# Replacements in a minibinder against a YCII-related domain-containing protein

The binder covered a largely helical surface of its target, a YCII-related domain-containing protein from Pseudomonadota. This surface comprised neighbouring helical stretches and adjoining loops, with hydrophobic and charged side chains interspersed. The 74-residue minibinder faced it with helices 2 and 3 and the loop between them.

Target sequence: MNDYIILMLNDAPGGGDWDCYIAGLRQTGHFDGGSSIGDGVRLRKGDADQPAGLAVTGFLHVRAASIDDAKRYLAGNPDYEAGGSVEIRELPRG

Starting binder sequence: GLTFENFDDFAATLEELAAKYVREEGVSEEEAQKLLDKALKLYKRAIEDFPDGADEAYNLLYFTFKGALEKLAQ

Predicted starting complex, target first:
Amino acid sequence: MNDYIILMLNDAPGGGDWDCYIAGLRQTGHFDGGSSIGDGVRLRKGDADQPAGLAVTGFLHVRAASIDDAKRYLAGNPDYEAGGSVEIRELPRG
Amino acid sequence: GLTFENFDDFAATLEELAAKYVREEGVSEEEAQKLLDKALKLYKRAIEDFPDGADEAYNLLYFTFKGALEKLAQ
């Protein structure tokens, strides 16, 4: 089992039923948590602080045998099913 | 995890669960049918989107549907 982060990007219409979808993810036994992602700050040593970009609106941490298996957790995802963009990336263990 | 041979198997499983909630938990037939129709559409889309490994998608859609029925039963 590998760890994957699912990132919802800032191009979905919103208003979906996240409660039921998250409850379904928990029932799979391969969901390790998630959160909405809000505003933030971008820092670089020697530079003035800048606002973080608005590229992402939330994340989900899932476990799967492969990235192809991880894609299946998009079924019923409120952003994905509404036509929003979603990224899946592996979280390497080392 | 749950496995389903085809669309008809998935549909029959969800229909049985919905009928149980209508009969035993007082869920409205109309609301249960709306949830069922949504889940079946998502299943067909999952086959199109994930043709070579739909079992995890089917489990997720099943549990999402079950959770929605439970919410209506309150």
């Amino acid at each position: 089992m590998n760890d994957y982060i699912i990132l919802m990007l800032n191009d979905a219409p919103g208003g979906g039923d996240w409660d039921c979808y998250i409850a379904g993810l928990r029932q799979t036994g391969h969901f390790d948590g998630g959160s909405s992602i809000g505003d933030g700050v971008r820092l670089r040593k020697g530079d003035a602080d800048q606002p973080a970009g608005l590229a992402v609106t939330g994340f989900l941490h899932v476990r799967a045998a492969s990235i192809d298996d991880a894609k299946r957790y998009l079924a019923g995802n409120p952003d994905y099913e509404a036509g929003g963009s979603v990224e899946i990336r592996e979280l390497p263990r080392g | 995890g749950l496995t389903f041979e085809n669309f008809d198997d998935f549909a029959a499983t969800l229909e049985e669960l919905a009928a149980k909630y209508v009969r035993e938990e007082g869920v409205s037939e109309e609301e249960a049918q709306k949830l069922l129709d949504k889940a079946l559409k998502l299943y067909k889309r999952a086959i199109e989107d994930f043709p070579d490994g739909a079992d995890e998608a089917y489990n997720l859609l099943y549990f999402t549907f079950k959770g929605a029925l439970e919410k209506l039963a309150q």

Every structure and every reported effect on binding came from computation, not experiment. Each variant was built on and compared with the best design so far, called the template. All replacements were made in the binder.

## A to V at position 57

In helix 3, binder A57 lay against target R72. Its replacement by valine was predicted to be inconsequential, and the template was kept. Valine also reached target A75, but the binder's salt bridge to target E81 and hydrogen bond to target Y80 disappeared. Gains and losses may have cancelled.

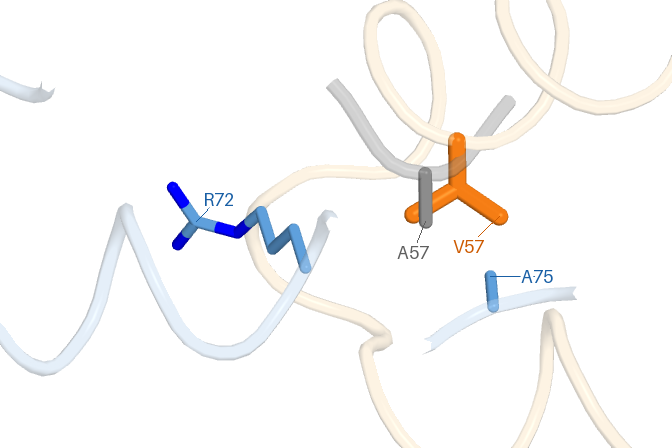
A to V at position 57, with the old side chain gray, the new one orange, and target R72 and A75 blue. These views use one predicted model apiece and draw its polar contacts as dashes; the text counts only contacts that most of the models share.

## D to M at position 49, A to F at 57, L to W at 60, T to N at 64

Binder D49, in helix 2, hydrogen-bonded to target Y80. In helix 3, A57 met target R72, L60 nestled among target Y21, G24, L25, T28 and Y73, and T64 touched target C20. When all four replacements entered the template, predicted binding declined sharply. No reliable arrangement of the complex emerged. Crowding by the aromatic rings was plausible, but no single replacement could be blamed.

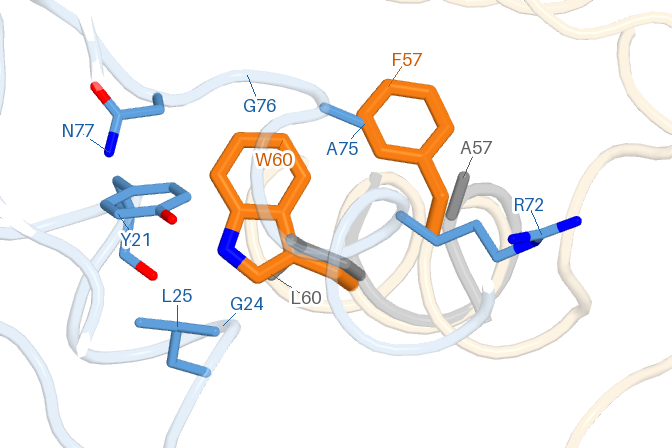
L to W at position 60 and A to F at 57, overlaid on the earlier pose near target Y21, L25 and R72.

## A to F at position 46

Binder A46, in helix 2, made no consistent contact with the target. In this model, phenylalanine appeared to leave the binder far worse at binding. The variant could not be placed with confidence, perhaps because the site had room only for a small side chain.

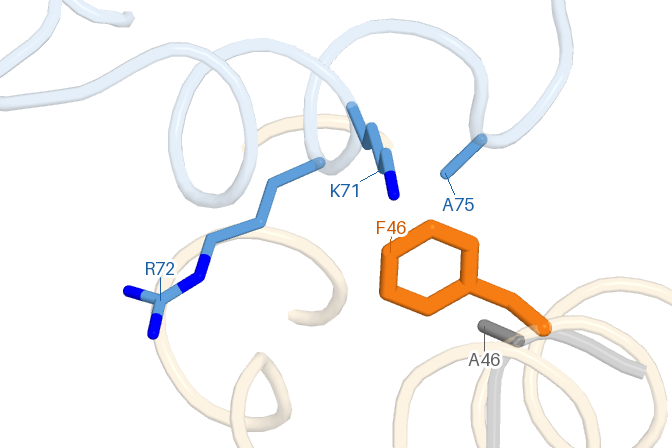
A to F at position 46, with target K71, R72 and A75.

## F to A at position 50

From the binder's loop, F50 rested on target K71 and R72. The alanine variant was predicted to be strongly detrimental, and its binding geometry was uncertain. Lysine and arginine have long hydrocarbon stems that a ring can cover, and a methyl group was probably too small to substitute.

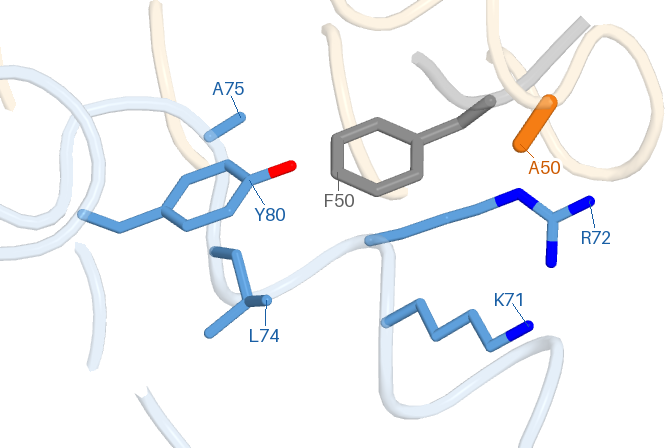
F to A at position 50, with target K71, R72 and Y80.

## D to W at position 49, F to Q at 63, A to M at 68, K to R at 71

Binder D49 supplied the hydrogen bond to target Y80, and F63 covered target G24 and Q27. Further along helix 3, A68 grazed target C20, while the binder's K71 brushed target D17, D19 and C20. With these replacements, predicted binding fell steeply, and no dependable complex was obtained. Losing the aspartate, losing the phenyl ring or adding bulk could each have contributed.

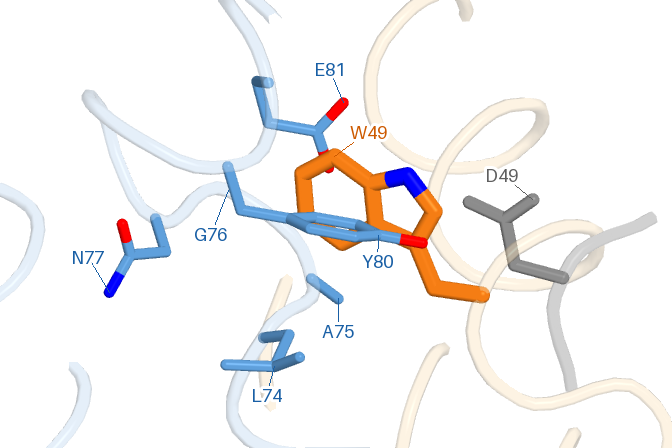
D to W at position 49, overlaid on the earlier pose near target Y80 and E81.

## A to D at position 46

The template still held A46, with no steady partner on the target. Aspartate appeared to make the modelled binder far worse at binding, leaving its placement unresolved. Since phenylalanine had also been unfavourable, the site probably required a small, uncharged residue, whether for the binder's own fold or for close approach to the target.

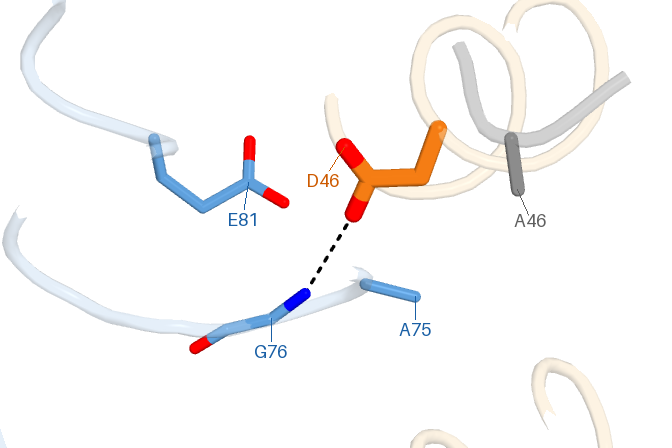
A to D at position 46, with target A75, G76 and E81.

## G to A at position 67

Binder G67, in helix 3, scarcely reached target C20. Alanine was predicted to be highly beneficial, and this variant became the template. The added methyl group settled against C20. It probably filled a small gap, and may also have steadied the helix, since alanine favours helical structure more than glycine does.

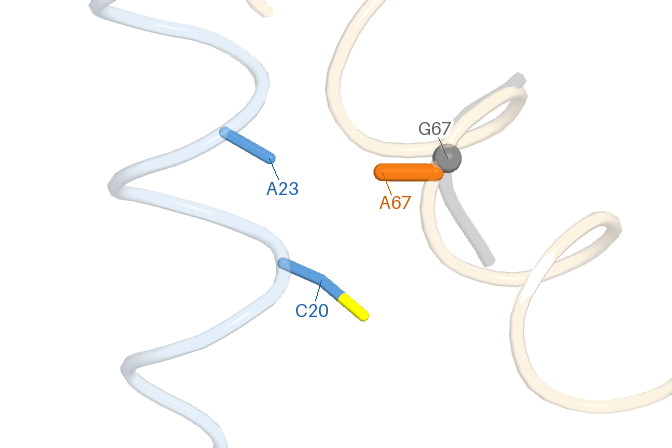
G to A at position 67, with target C20 and A23.

## A to L at position 57

Binder A57 still leaned on target R72. When leucine was introduced, predicted binding declined. Leucine only skimmed target R72 and A75, while binder D49 lost its hydrogen bond and F63 left target G24. The site apparently accommodated valine, but a longer side chain may have nudged the binder out of position.

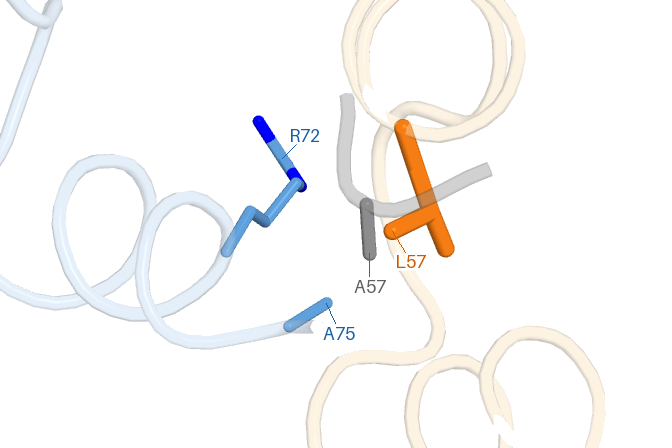
A to L at position 57, with target R72 and A75.

## A to Y at position 67

The recently acquired A67 sat against target C20. In this model, tyrosine left the binder worse at binding, so alanine stayed. The ring spread over target D19, C20 and A23, and binder T64 gained a hydrogen bond to the C20 backbone, but F63 lost target G24. A methyl group seemed to fit without disturbing neighbours as the ring did.

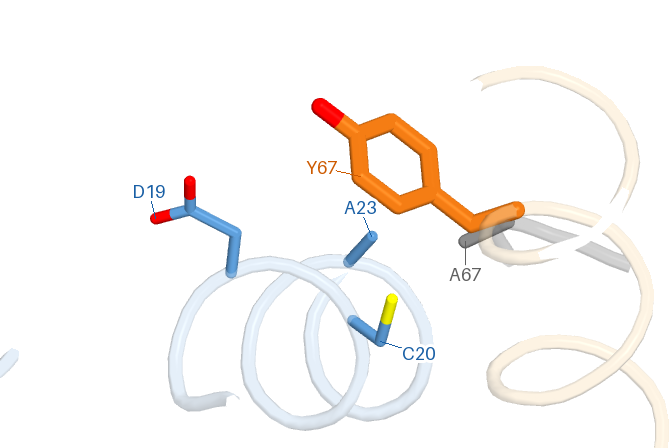
A to Y at position 67, with target D19, C20 and A23.

## F to W at position 50

In this template, binder F50 contacted target K71, R72, L74 and Y80. The predicted effect of tryptophan was negligible, and phenylalanine was retained. Tryptophan exchanged target Y80 for A75 and kept the other partners, suggesting that either ring could cover this patch.

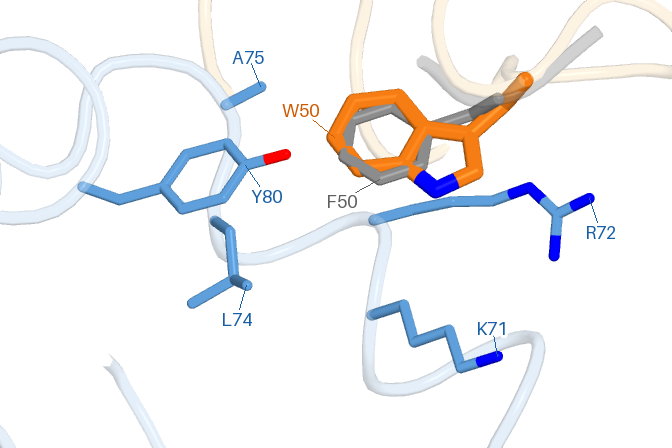
F to W at position 50, with target K71, R72, L74, A75 and Y80.

## A to Y at position 68

Binder A68 lay at the fringe of target C20. When tyrosine took its place, predicted binding dropped markedly. The ring pressed against target D17 and C20, so the contacts alone did not explain the decline. Its bulk may have been awkward at this edge of the interface.

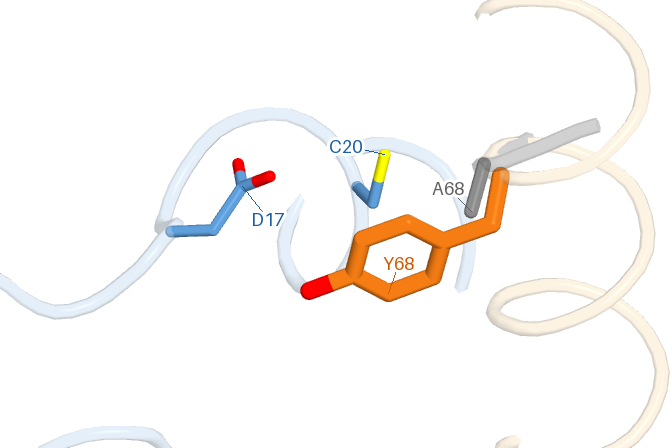
A to Y at position 68, with target D17 and C20.

## G to V at position 53, F to Y at 63, T to I at 64, A to S at 68

In the binder's loop, G53 formed a backbone hydrogen bond to target R72. F63 covered target G24 and Q27, T64 met target C20, and A68 only just reached it. Together, the replacements appeared to improve modelled binding, and all were carried forward.

V53 lay against target R72, Y63 kept the partners of phenylalanine, and S68 remained peripheral. I64 touched both target C20 and Y21, although binder L60 lost Y21 and F50 lost R72. Isoleucine plausibly suited this hydrophobic patch better than threonine, but the variant did not separate the contributions.

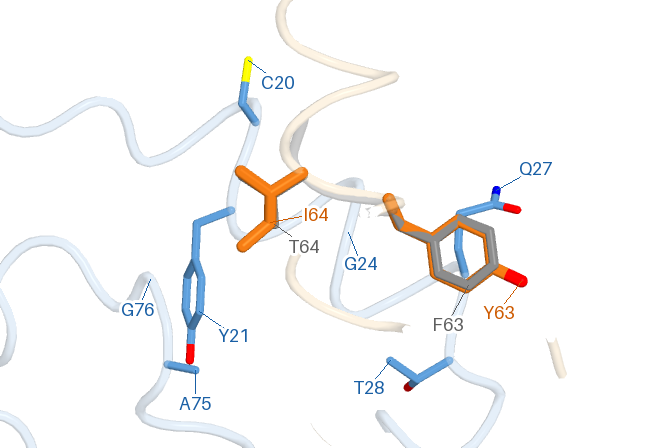
T to I at position 64 and F to Y at 63, with target C20, Y21, G24 and Q27.

## I to K at position 47

Binder I47, in helix 2, had no lasting contact with the target. Lysine was predicted to be beneficial and joined the template. It likewise had no steady partner, so the contacts offered no explanation. An effect on the binder's own surface or overall charge was possible.

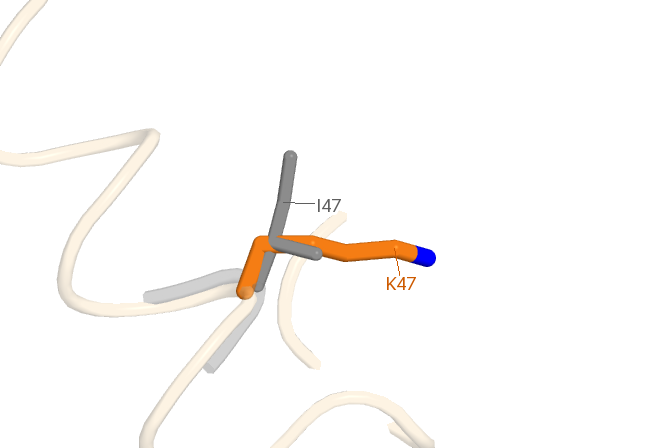
I to K at position 47, with no target residue close enough to be drawn.

## F to E at position 50

Binder F50 now rested on target K71, L74 and Y80. On introduction of glutamate, predicted binding weakened. Glutamate formed a salt bridge with target K71 but gave up L74 and Y80, and the hydrogen bond from binder D49 was also lost. An exposed charge pair apparently could not make up for the ring's packing.

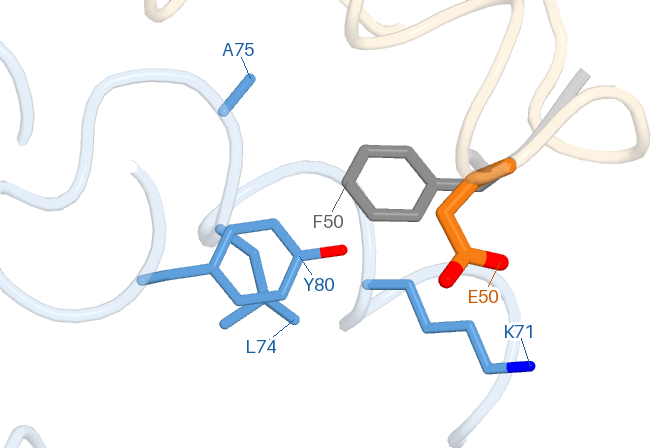
F to E at position 50, with target K71, L74 and Y80.

## F to Y at position 50

The template retained F50 against target K71, L74 and Y80. In this model, tyrosine left the binder no better or worse at binding and was not adopted. It stayed on target K71 and hydrogen-bonded to the backbone of target A75, while binder E56 formed a salt bridge with target R72. Across the variants at this position, an aromatic ring seemed to matter more than its exact partners.

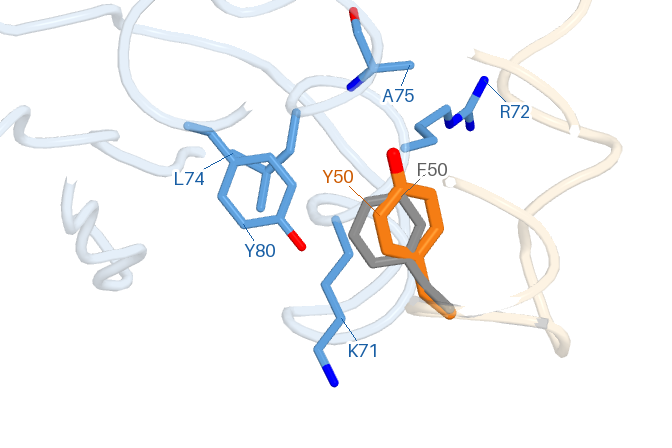
F to Y at position 50, with target K71, L74, A75 and Y80.

## L to T at position 61

Binder L61, in helix 3, covered target A75. Threonine was predicted to be severely detrimental. It hardly reached A75, and a new contact between binder I64 and target G76 did not compensate. The shorter, more polar side chain probably left a hydrophobic space unfilled.

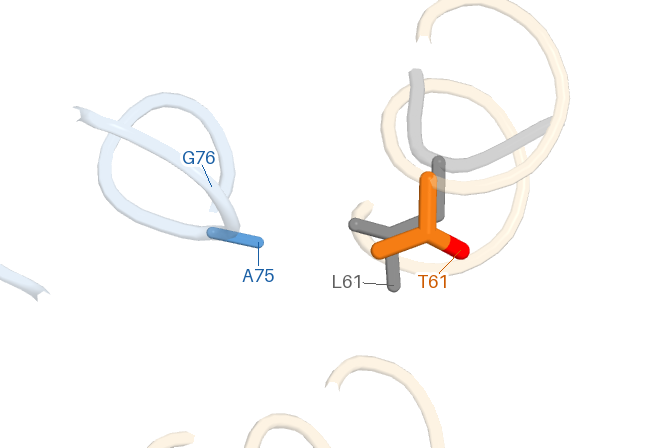
L to T at position 61, with target A75 and G76.

## L to F at position 60

Binder L60 sat among target G24, L25, T28 and Y73. With phenylalanine in the template, predicted binding deteriorated greatly. The ring kept those partners and added target Y21, while binder E56 lost target R72. The pocket probably suited leucine's shape better than a rigid ring, consistent with the earlier variant containing tryptophan here.

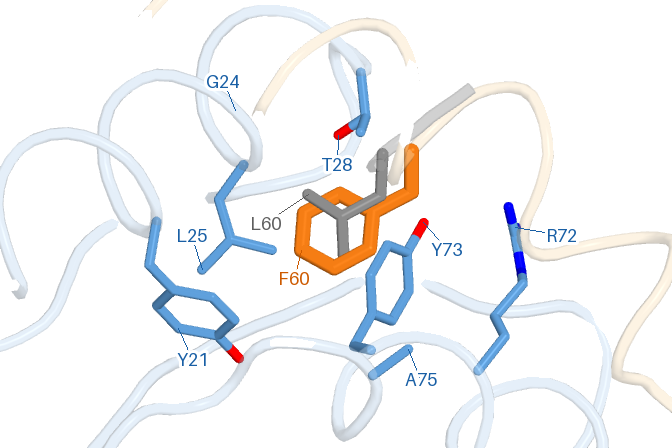
L to F at position 60, with target Y21, G24, L25, T28 and Y73.

## V to G at position 53

Binder V53 made only glancing contact with target D68, D69, K71 and R72 in this template. Restoring glycine appeared to leave the modelled binder worse at binding. Glycine merely brushed R72, and binder L42 lost target G76, although F50 and I64 gained contacts. This reversal supported a contribution from valine itself, perhaps through a less flexible loop.

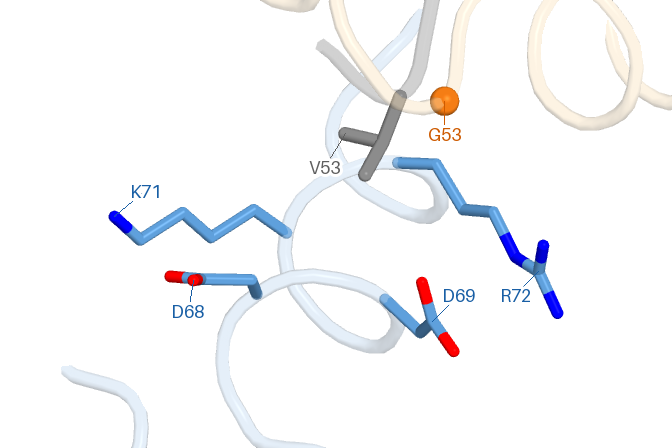
V to G at position 53, with target D68, D69, K71 and R72.

## The resulting design

The best design overall was the variant that introduced I to K at position 47. It also carried G to V at 53, F to Y at 63, T to I at 64, G to A at 67 and A to S at 68. Its interface was modelled with confidence, and its predicted binding far exceeded that of the starting design.

Final binder sequence: GLTFENFDDFAATLEELAAKYVREEGVSEEEAQKLLDKALKLYKRAKEDFPDVADEAYNLLYYIFKASLEKLAQ

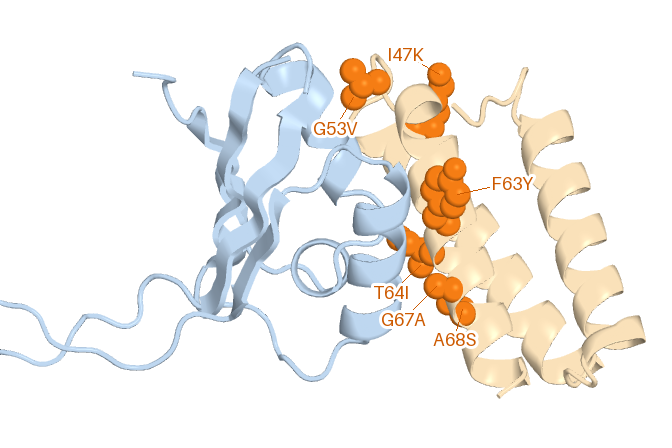
The final complex, with the target pale blue, the binder pale orange and side chains differing from the start as orange spheres.

## What the predictions favoured for this target

The predictions favoured closely fitted hydrophobic side chains along binder helix 3: leucine at 60 in the pocket around target L25 and Y73, leucine at 61 over target A75, and alanine at 67 against target C20. Y63, over target G24, Q27 and T28, and I64, beside target C20 and Y21, completed this face, although neither was tested alone. In the loop, the models preferred an aromatic ring at 50 against target K71, and valine over glycine at 53. Lysine was favoured over isoleucine at 47, for unclear reasons.

Polar contacts bordered this core. Binder R45 paired with target E81, binder D49 with target Y80, and binder K71 with target D17, though their individual importance was not established.

The predictions argued for small residues at 46, 57, 67 and 68, and against charge at 46, a ring at 60, a short polar residue at 61 and removal of the ring at 50. Larger side chains often touched more of the target without improving predicted binding.